# Side-chain changes in a minibinder against a restriction endonuclease

The starting design is a helical minibinder of 92 residues, modelled with its first two helices against a restriction endonuclease, or possibly one domain of that enzyme.

Target sequence: MKNSFLKAISKTFRAYNTYGARSNKKLIPIHKWFADVIENKLGKGYVVRSLGKDGEFKLDGKYYPKTLDISILKNQKIIVTISFKFVTSNYKQNSNNYFENLLGETANIRRVNVGFAHFLVLRAHTPYYDKNKGSLRGKEKKIEILNENDLVKYVKLFNDLDFPHKPEVLGMAIIDFDKRGRAYFENLKNLGLTEETKNILENQLSIENFIGKVIALCKLKS

Starting design: DEFEEKLLFEILSQALYNAIYAIKNGKEDKDFVKKIQKALKNFSDIPFLKDYTKTLSSVLKEYKSDSKKQKKKVLKVLSEFYKELQSILKSN

The predicted pose of the binder on its target:
């Protein structure tokens, strides 16, 4: 599972470099990877929809309609969705906005009785680009390195009570890329993390834990 | 399979905690009983869970959200089920 996930991330990252941040085509490798893995594990009676697999599903949420990244259906009724986020640049600048959007999206979906899972991919070494400078827009200014302060909000969310703002399943991978553009999992010892944060990332938020918990959630919601 | 079972019990434990919290704080959704009964049907074929799901299904047939007696009865069964799952997760 880990190797095929990293291959899908590598293809997705290569598509980011080809199509830019705004193209939905870049997400097909990783969205299809989730959809295929989930469908294979659930078996008969389930349909999984995403980009690259029968198109995205649109849900009338509690507060506003939302087009969903990966949607799991049983008997033509949506039961669980997976929201995927891959942050390729400017994480520290936007980290609170990503977190706030996650809480709002989670509540909008969970409050209409659809299971919500979120998987976040971060780069250990994240380029920073100054978005507000005209001729310098898009130029890399520095490399930002993830640390405890960047991650603690997700540890707190994982440990929170199961209210509608909390994803029912949370996953996170911290990755980097080799010289050939191949994704690999970052050695968490390099990031100055607390033992609690490292333990949660390795043993609770891993891709294997995430997929297994999504399958369990599908059984609960069926 | 042992790994998958552990993750299933973690998700089920989370759902039980949420149900207990909802009853204690008077925050039951409409269809609260229906949702739990539907979820229990999906786990009825798991041998280890069979007695727990049967007992909970039985007490839910009489559940009324405006009855303190019925709330207390369902809370007891939910709490025992939650406690048993926590015990299993600790031993694994």
């Amino acid at each position: 599972m880990k190797n095929s996930f990293l291959k899908a991330i590598s293809k997705t990252f290569r598509a980011y470099n080809t199509y830019g941040a705004r193209s939905n085509k870049k997400l097909i490798p990783i969205h299809k990877w989730f959809a295929d893995v989930i469908e294979n594990k659930l078996g008969k009676g389930y349909v999984v929809r995403s980009l690259g697999k029968d198109g995205e599903f649109k849900l009338d949420g509690k507060y506003y309609p939302k087009t969903l990244d990966i949607s799991i259906l049983k008997n033509q009724k949506i039961i669980v969705t997976i929201s995927f986020k891959f942050v390729t640049s400017n994480y520290k600048q936007n980290s609170n906005n990503y977190f706030e959007n996650l809480l709002g999206e989670t509540a909008n979906i969970r409050r209409v009785n659809v299971g919500f899972a979120h998987f976040l991919v971060l780069r250990a070494h994240t380029p920073y680009y100054d978005k507000n400078k005209g001729s310098l827009r898009g130029k890399e200014k520095k490399i930002e390195i993830l640390n405890e302060n960047d991650l603690v909000k997700y540890v707190k969310l994982f440990n929170d009570l199961d209210f509608p703002h909390k994803p029912e399943v949370l996953g996170m991978a911290i990755i980097d890329f080799d010289k050939r553009g191949r994704a690999y999992f970052e050695n968490l010892k390099n990031l100055g993390l607390t033992e609690e944060t490292k333990n949660i990332l390795e043993n609770q938020l891993s891709i294997e834990n995430f997929i297994g918990k999504v399958i369990a959630l599908c059984k609960l919601k069926s | 399979d042992e790994f998958e079972e552990k993750l299933l019990f973690e998700i089920l434990s989370q759902a039980l905690y949420n149900a207990i919290y909802a009853i204690k704080n008077g925050k039951e959704d409409k269809d609260f009983v229906k949702k739990i009964q539907k979820a229990l049907k999906n786990f009825s074929d798991i041998p280890f869970l069979k007695d727990y799901t049967k007992t909970l299904s039985s007490v839910l047939k009489e559940y009324k959200s405006d009855s303190k007696k019925q709330k207390k009865k369902v809370l007891k069964v939910l709490s025992e089920f939650y406690k048993e799952l926590q015990s299993i997760l600790k031993s694994n």

Binder helix 1 lies along a target helix, with Phe3, Leu7, Leu8, Ile11 and Ala15 covering the stretch from Glu208 to Leu220 and Glu10 forming a salt bridge to Lys213. Further along, binder Gln14, Tyr17 and Tyr21 reach a target loop at Leu161 to Phe163. Binder helix 2 meets target Asn113 and the end of the target chain, Lys219 to Ser222. Throughout, residues numbered above 100 belong to the target and the rest to the binder.

All structures and binding changes come from a computer model's assessment of each variant, and none is measured. Each step alters the working design, meaning the best one found up to that point.

## 1. Leu7Met

Leu7, in helix 1, rests on target Asn209, Gly212 and Lys213. The interaction made by the Leu7Met variant is predicted to gain strength over the starting design, and it becomes the working design. Met7 keeps the same partners, while Ile11 now also reaches Leu220. A flexible, unbranched side chain may fit better over the shallow surface at Gly212.

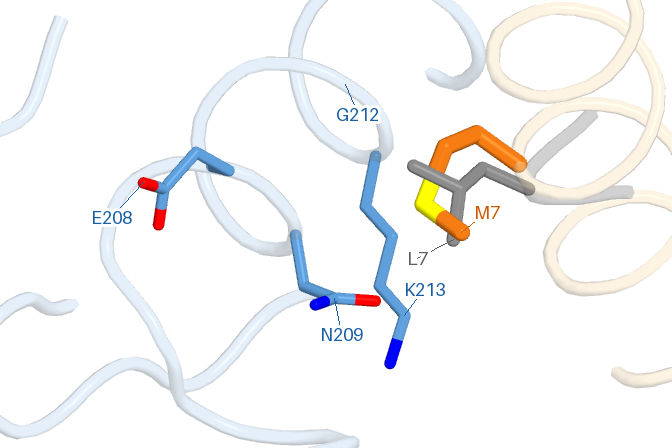
Leu7Met beside target Glu208, Asn209, Gly212 and Lys213, with the old side chain in gray, the new one in orange and target residues in blue. Dashes in these pictures mark polar contacts in a single prediction; the text follows the consensus of the predictions, so the two can differ.

## 2. Leu12Phe

Leu12, in helix 1, only grazes target Leu220. Predicted binding by the Leu12Phe variant surpasses that of the working design, and the change is carried forward. Phe12 packs against Leu220, as Leu8 and Ala39 now do, and Asn42 settles against Lys219, although Met7 leaves Asn209. The larger ring probably completes a hydrophobic pocket around Leu220.

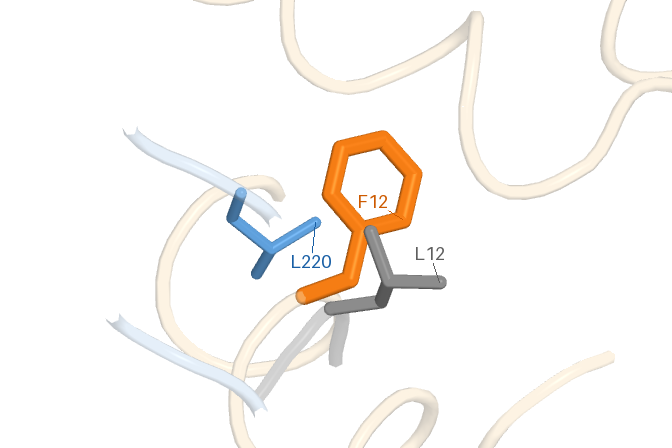
Leu12Phe with target Leu220.

## 3. Phe12Tyr/Asn18Lys/Tyr21Leu

Along helix 1, Phe12 contacts target Leu220, Asn18 hydrogen-bonds to Asp162, and Tyr21 lies on Phe163. The variant is predicted to be a far worse binder and is set aside. Tyr12 still touches Leu220, but Leu21 has no steady partner, and Lys18 gives up Asp162 and sits near the positive Arg110. Charge repulsion and lost aromatic packing are both plausible causes.

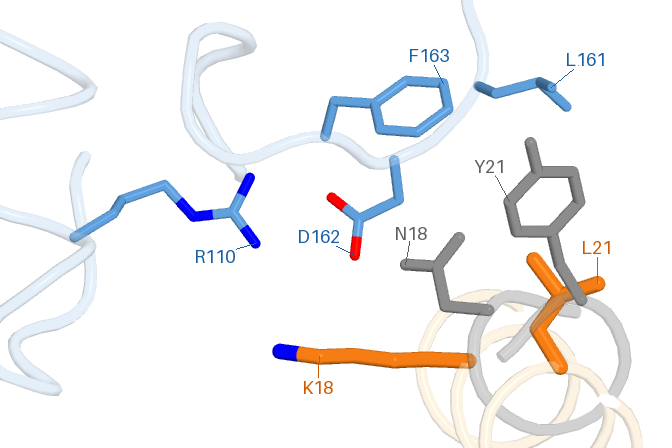
Asn18Lys and Tyr21Leu with target Arg110, Leu161, Asp162 and Phe163.

## 4. Glu28Phe

Glu28 sits in the loop between helices 1 and 2 and has no steady contact with the target. For the Glu28Phe variant, the modelled interface binds far worse, and Glu28 stays. Phe28 finds no partner either, yet Leu8 and Phe12 lose Leu220 and Ile11 loses Leu217. Local contacts do not explain this, though a hydrophobic ring in the loop might disturb how the helices sit.

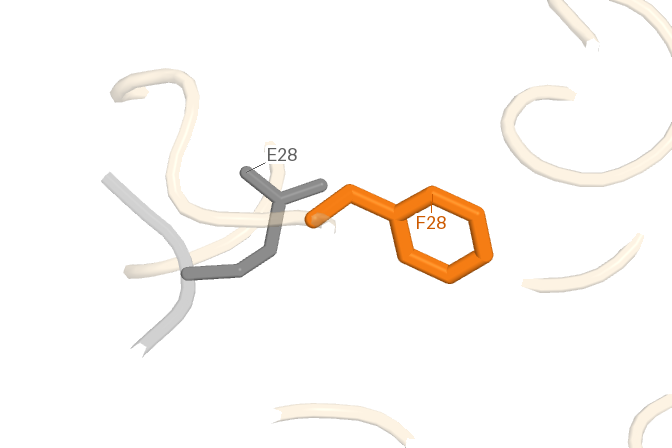
Glu28Phe, with the old binder laid onto the new pose and no target residue near enough to draw.

## 5. Ile11Glu

Ile11, in helix 1, packs among target Lys213, Ala216, Leu217 and Leu220. The prediction for Ile11Glu is much weaker binding, so it is dropped. The model can no longer place the binder reliably. Burying a carboxylate against this largely nonpolar patch is probably too costly, even with Lys213 nearby.

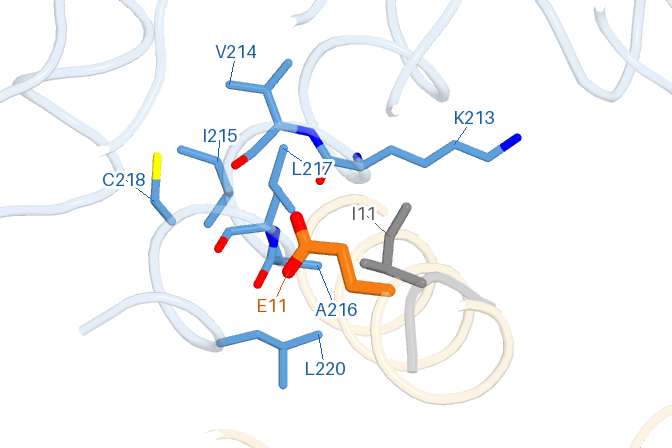
Ile11Glu, laid onto the earlier design's pose, with target residues including Lys213, Ala216, Leu217 and Leu220.

## 6. Ala39Leu

Ala39, in helix 2, presents its methyl group to target Leu220. Upon Ala39Leu, the complex is expected to form far less readily, and alanine is retained. No dependable binding arrangement emerges. The likely reason is that leucine crowds the space that Leu220 occupies between the binder helices.

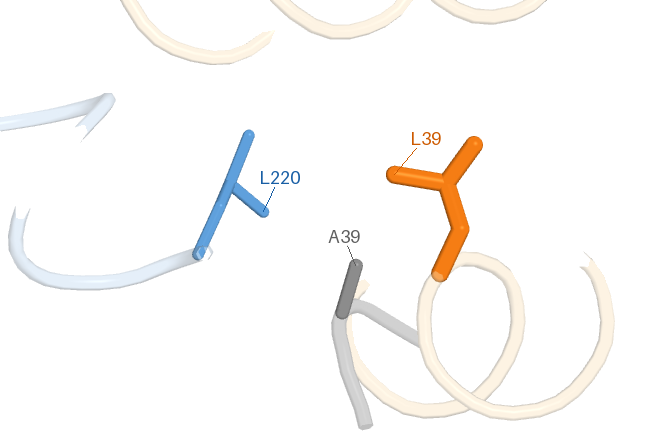
Ala39Leu with target Leu220.

## 7. Glu4Gln/Glu10Phe/Phe12Met

In helix 1, Glu4 brushes target Lys219, Glu10 pairs with Lys213, and Phe12 rests on Leu220. The predicted interaction loses strength against the working design, which stands. The binder sits differently, with Gln4 on Lys219, Phe10 on Asn209, Gly212 and Lys213, and Met12 without a steady contact. The new packing apparently fails to repay the loss of the salt bridge and of the ring on Leu220.

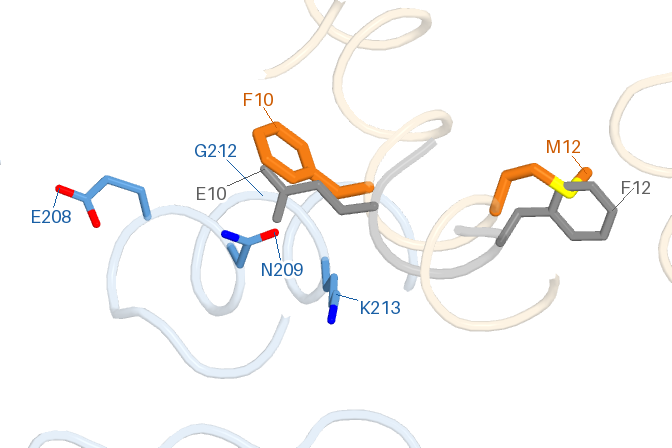
Glu10Phe and Phe12Met, with the old binder laid onto the new pose, beside target Glu208, Asn209, Gly212 and Lys213.

## 8. Asn18Val/Ala39Ile/Val59Leu

Asn18 hydrogen-bonds to target Asp162, Ala39 touches Leu220, and Val59, in helix 3, makes no lasting target contact. Computed binding trails that of the working design by a wide margin, and none of the changes is kept. The binder's placement becomes uncertain. Valine cannot supply the side-chain hydrogen bond, and isoleucine may crowd Leu220 as proposed in step 6, but the effects are not separated.

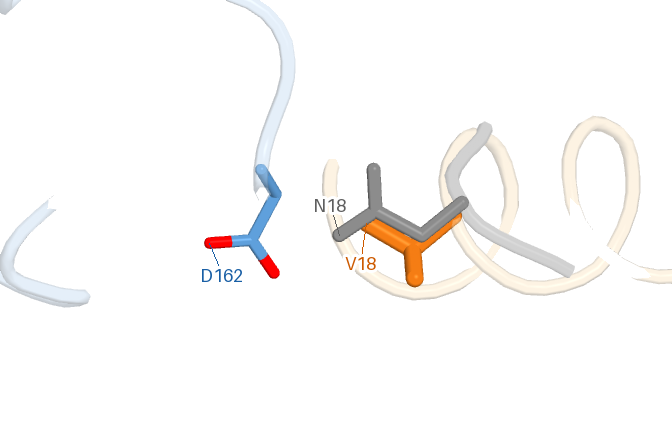
Asn18Val, laid onto the earlier design's pose, with target Asp162.

## 9. Phe3Leu/Gln14Tyr/Tyr17Glu

Phe3 covers target Gly212, Gln14 contacts Asp162 and hydrogen-bonds to the Glu168 backbone, and Tyr17 lies on Leu161. The model rates this variant a much poorer binder, and it is discarded. Leu3 has no steady contact, Tyr14 only skims Asp162 and lacks the Glu168 bond, and Glu17 remains on Leu161. The hydrogen bond from Asn18 moves from the Asp162 side chain to its backbone. Looser contact at two separate points on helix 1 may account for the decline.

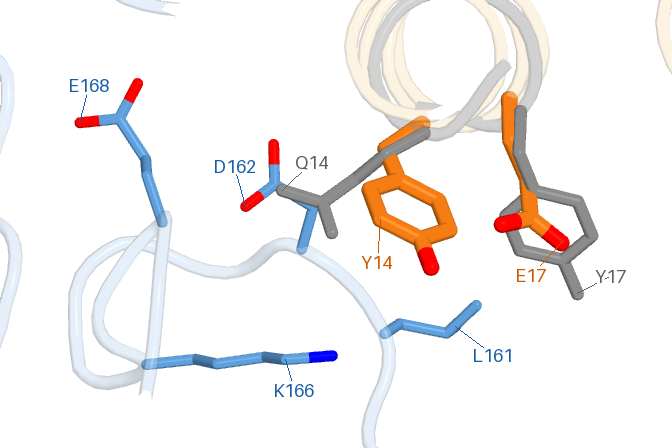
Gln14Tyr and Tyr17Glu with target Leu161, Asp162, Lys166 and Glu168.

## 10. Ile11Val/Phe32Met/Lys35Gln/Lys38Ile

Ile11 fills the patch from target Lys213 to Leu220. In helix 2, Phe32 has no steady target partner, Lys35 hydrogen-bonds to Asn113, and Lys38 lies against Ser222. For this variant, the interface is predicted to bind better, and all four changes enter the working design.

Val11 keeps the contacts of isoleucine, Ile38 stays on Ser222, and Met32 remains off the target. Gln35 lightly touches Leu220 and Lys221, while Asp31 takes over the hydrogen bond to Asn113. Removing two positive charges may suit the lysine-rich end of the target, although no single change can be credited.

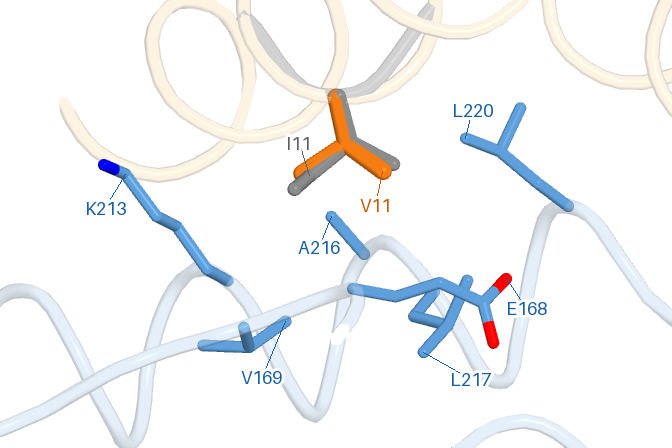
Ile11Val with target residues including Lys213, Ala216, Leu217 and Leu220.

## 11. Phe3Ile/Phe12Tyr/Asn18Gln

Phe3 now only skims target Glu208, Asn209 and Gly212. Phe12 sits on Leu220, and Asn18 hydrogen-bonds to both the side chain and backbone of Asp162. The predicted result is far worse binding, and the working design is unchanged. The model finds no convincing placement. The longer Gln18 may miss the geometry of those bonds, and the Tyr12 hydroxyl may fit poorly in a nonpolar pocket.

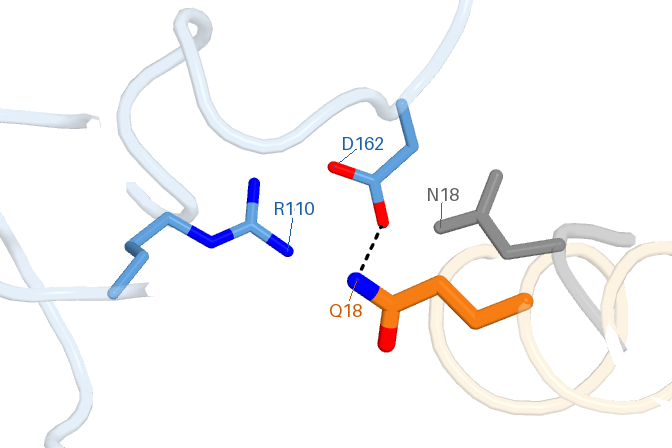
Asn18Gln with target Arg110 and Asp162.

## 12. Phe12Leu

This step returns Phe12, which packs against target Leu220, to its starting identity. Upon Phe12Leu, the modelled complex forms much less readily, so phenylalanine stays. Leu12 again makes only glancing contact with Leu220, and Asn42 loses its packing on Lys219. Together with step 2, this isolates the benefit of the ring, which presumably fills space that leucine leaves open.

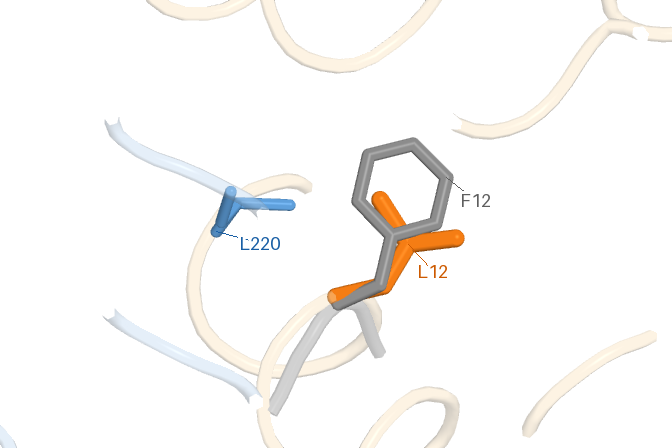
Phe12Leu with target Leu220.

## 13. Phe3Met/Phe12Tyr/Ile38Val

Phe3 lies loosely near target Gly212, Phe12 contacts Leu220, and Ile38 rests on Ser222. The interaction is predicted to lose a great deal of strength, and the variant is not pursued. With no reliable arrangement, new contacts cannot be read. Tyr12, shared with steps 3 and 11, is a suspect, but the other two changes could also contribute.

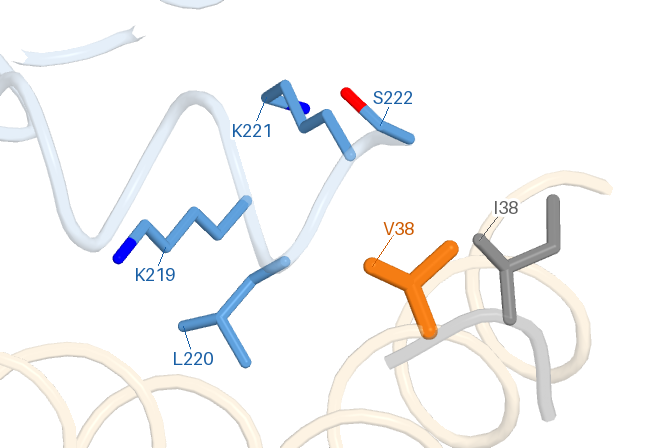
Ile38Val, laid onto the earlier design's pose, with target Lys219, Leu220, Lys221 and Ser222.

## 14. Met7Ser/Leu8Ile/Glu10Leu/Val11Ser

These helix 1 residues line the target helix: Met7 on Asn209, Gly212 and Lys213, Leu8 on Ala216 and Leu220, Glu10 paired with Lys213, and Val11 on Lys213, Ala216, Leu217 and Leu220. Expected binding falls far behind that of the working design, which is retained. The binder has no well-defined position. The serines strip away nonpolar surface and Leu10 cannot form the salt bridge, which together probably undermine the center of the interface.

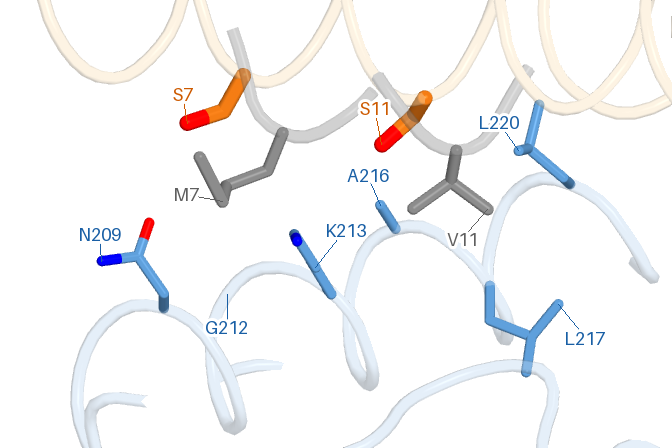
Met7Ser and Val11Ser, laid onto the earlier design's pose, with target Asn209, Gly212, Lys213, Ala216, Leu217 and Leu220.

## 15. Phe12Tyr/Tyr17Asn/Tyr21Asn/Ala39Leu

Phe12 and Ala39 flank target Leu220, while Tyr17 touches Leu161 and Tyr21 touches both Leu161 and Phe163. This variant is computed to be a far weaker binder and is rejected. Tyr12 and Leu39 both contact Leu220, but Leu8 and Val11 lose it, and Val11 also leaves Leu217. Neither asparagine holds the target loop. The added bulk may push Leu220 away from helix 1, compounding the loss of loop contacts.

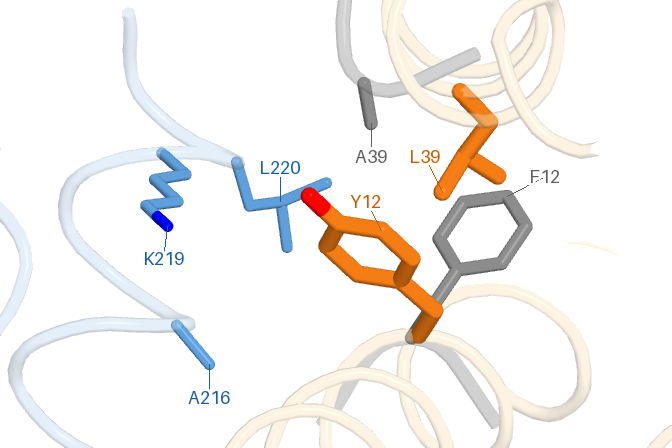
Phe12Tyr and Ala39Leu with target Ala216, Lys219 and Leu220.

## 16. Phe3Leu/Val11Ile/Phe12Trp/Phe43Tyr

Phe3 brushes the target helix near Gly212, while Val11, Phe12 and helix 2 residue Phe43 all pack against Leu220. For this variant, the predicted interface binds much worse, and the changes are dropped. The model settles on no clear arrangement. Earlier working designs accommodate Ile11, so the bulk of Trp12 or the hydroxyl of Tyr43 is a likelier cause, though neither is tested alone.

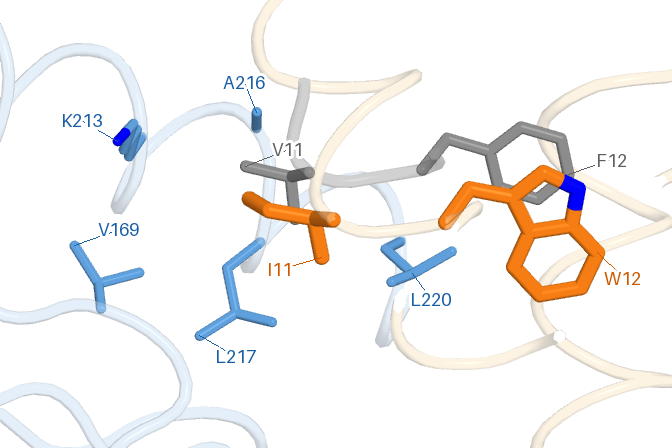
Val11Ile and Phe12Trp with target Val169, Lys213, Ala216, Leu217 and Leu220.

## 17. Asn42Trp

Asn42, in helix 2, hydrogen-bonds to the backbone of target Lys219 and packs on Lys219 and Leu220. The prediction for Asn42Trp is weaker binding, and asparagine is kept. Trp42 preserves these contacts, and Lys41 adds a hydrogen bond to the Ser222 backbone. The contacts therefore offer no explanation for the decline.

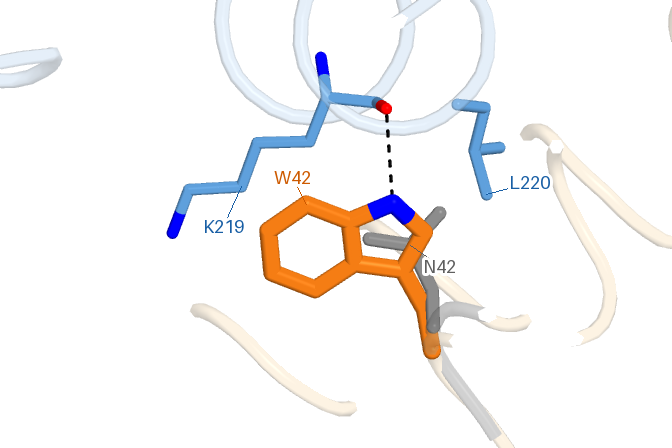
Asn42Trp with target Lys219 and Leu220.

## 18. Tyr17Gln/Asn18Asp/Tyr21Phe

Facing the target loop, Tyr17 lies on Leu161, Asn18 hydrogen-bonds to Asp162, and Tyr21 covers Leu161 and Phe163. Upon these changes, the complex is predicted to form more readily, and the variant becomes the working design.

Asp18 trades the Asp162 bonds for a salt bridge to Arg110 and packing on Phe163. Phe21 rests on Asp162 and Phe163, while Gln17 only grazes Leu161. Nearby, Ala22 reaches Phe163 and Gln14 hydrogen-bonds to Lys166. Charge pairing with Arg110 is a plausible reason, given the opposite charge tried in step 3, but neither step isolates position 18.

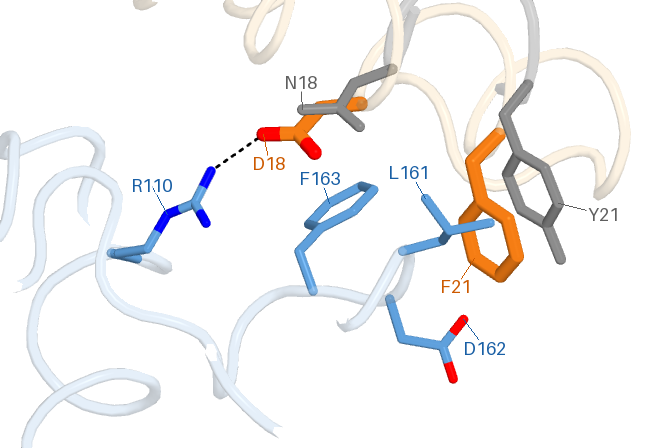
Asn18Asp and Tyr21Phe with target Arg110, Leu161, Asp162 and Phe163.

## The resulting design and the target's preferences

The best design overall is that of step 18, which differs from the start by Leu7Met/Ile11Val/Leu12Phe/Tyr17Gln/Asn18Asp/Tyr21Phe/Phe32Met/Lys35Gln/Lys38Ile. It is predicted to bind far better than the starting design, and its interface is modelled with confidence.

Final sequence: DEFEEKMLFEVFSQALQDAIFAIKNGKEDKDMVKQIQIALKNFSDIPFLKDYTKTLSSVLKEYKSDSKKQKKKVLKVLSEFYKELQSILKSN

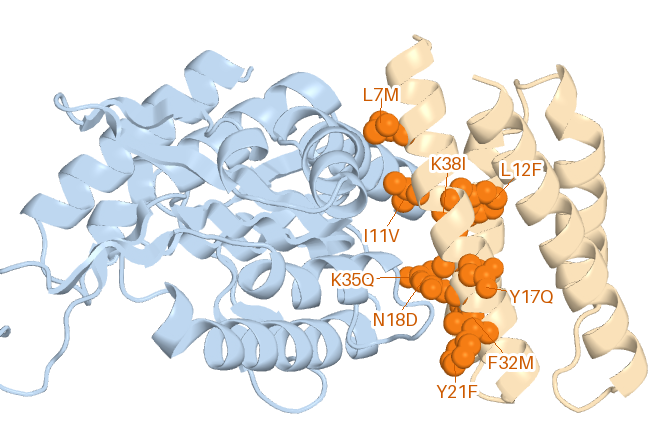
The whole final complex, with the target in pale blue, the binder in pale orange and side chains that differ from the start as orange spheres.

The predictions favor a closely fitted nonpolar pocket around target Leu220, built from binder Leu8, Val11, Phe12, Ala39 and Phe43. The clearest preferences are phenylalanine over leucine at position 12, a small residue at 39, and valine or isoleucine at 11. Beside this pocket, the favored design has methionine at 7 over target Gly212 and asparagine at 42 bonded to the Lys219 backbone.

Around the core, the predictions favor acidic residues facing the target's positive charges, Glu10 with Lys213 and Asp18 with Arg110, and an aromatic ring at 21 against Phe163. Gln14 and Asp31 supply hydrogen bonds to target Lys166 and Asn113, and positions 35 and 38 are uncharged. These outer preferences rest on combined changes and are less certain.

The predictions argue against glutamate at 11, leucine at 39, tryptophan at 42 and phenylalanine at loop position 28, each tested alone. With less certainty, they also disfavor lysine at 18, serines at 7 and 11, and tyrosine, tryptophan or methionine in place of Phe12.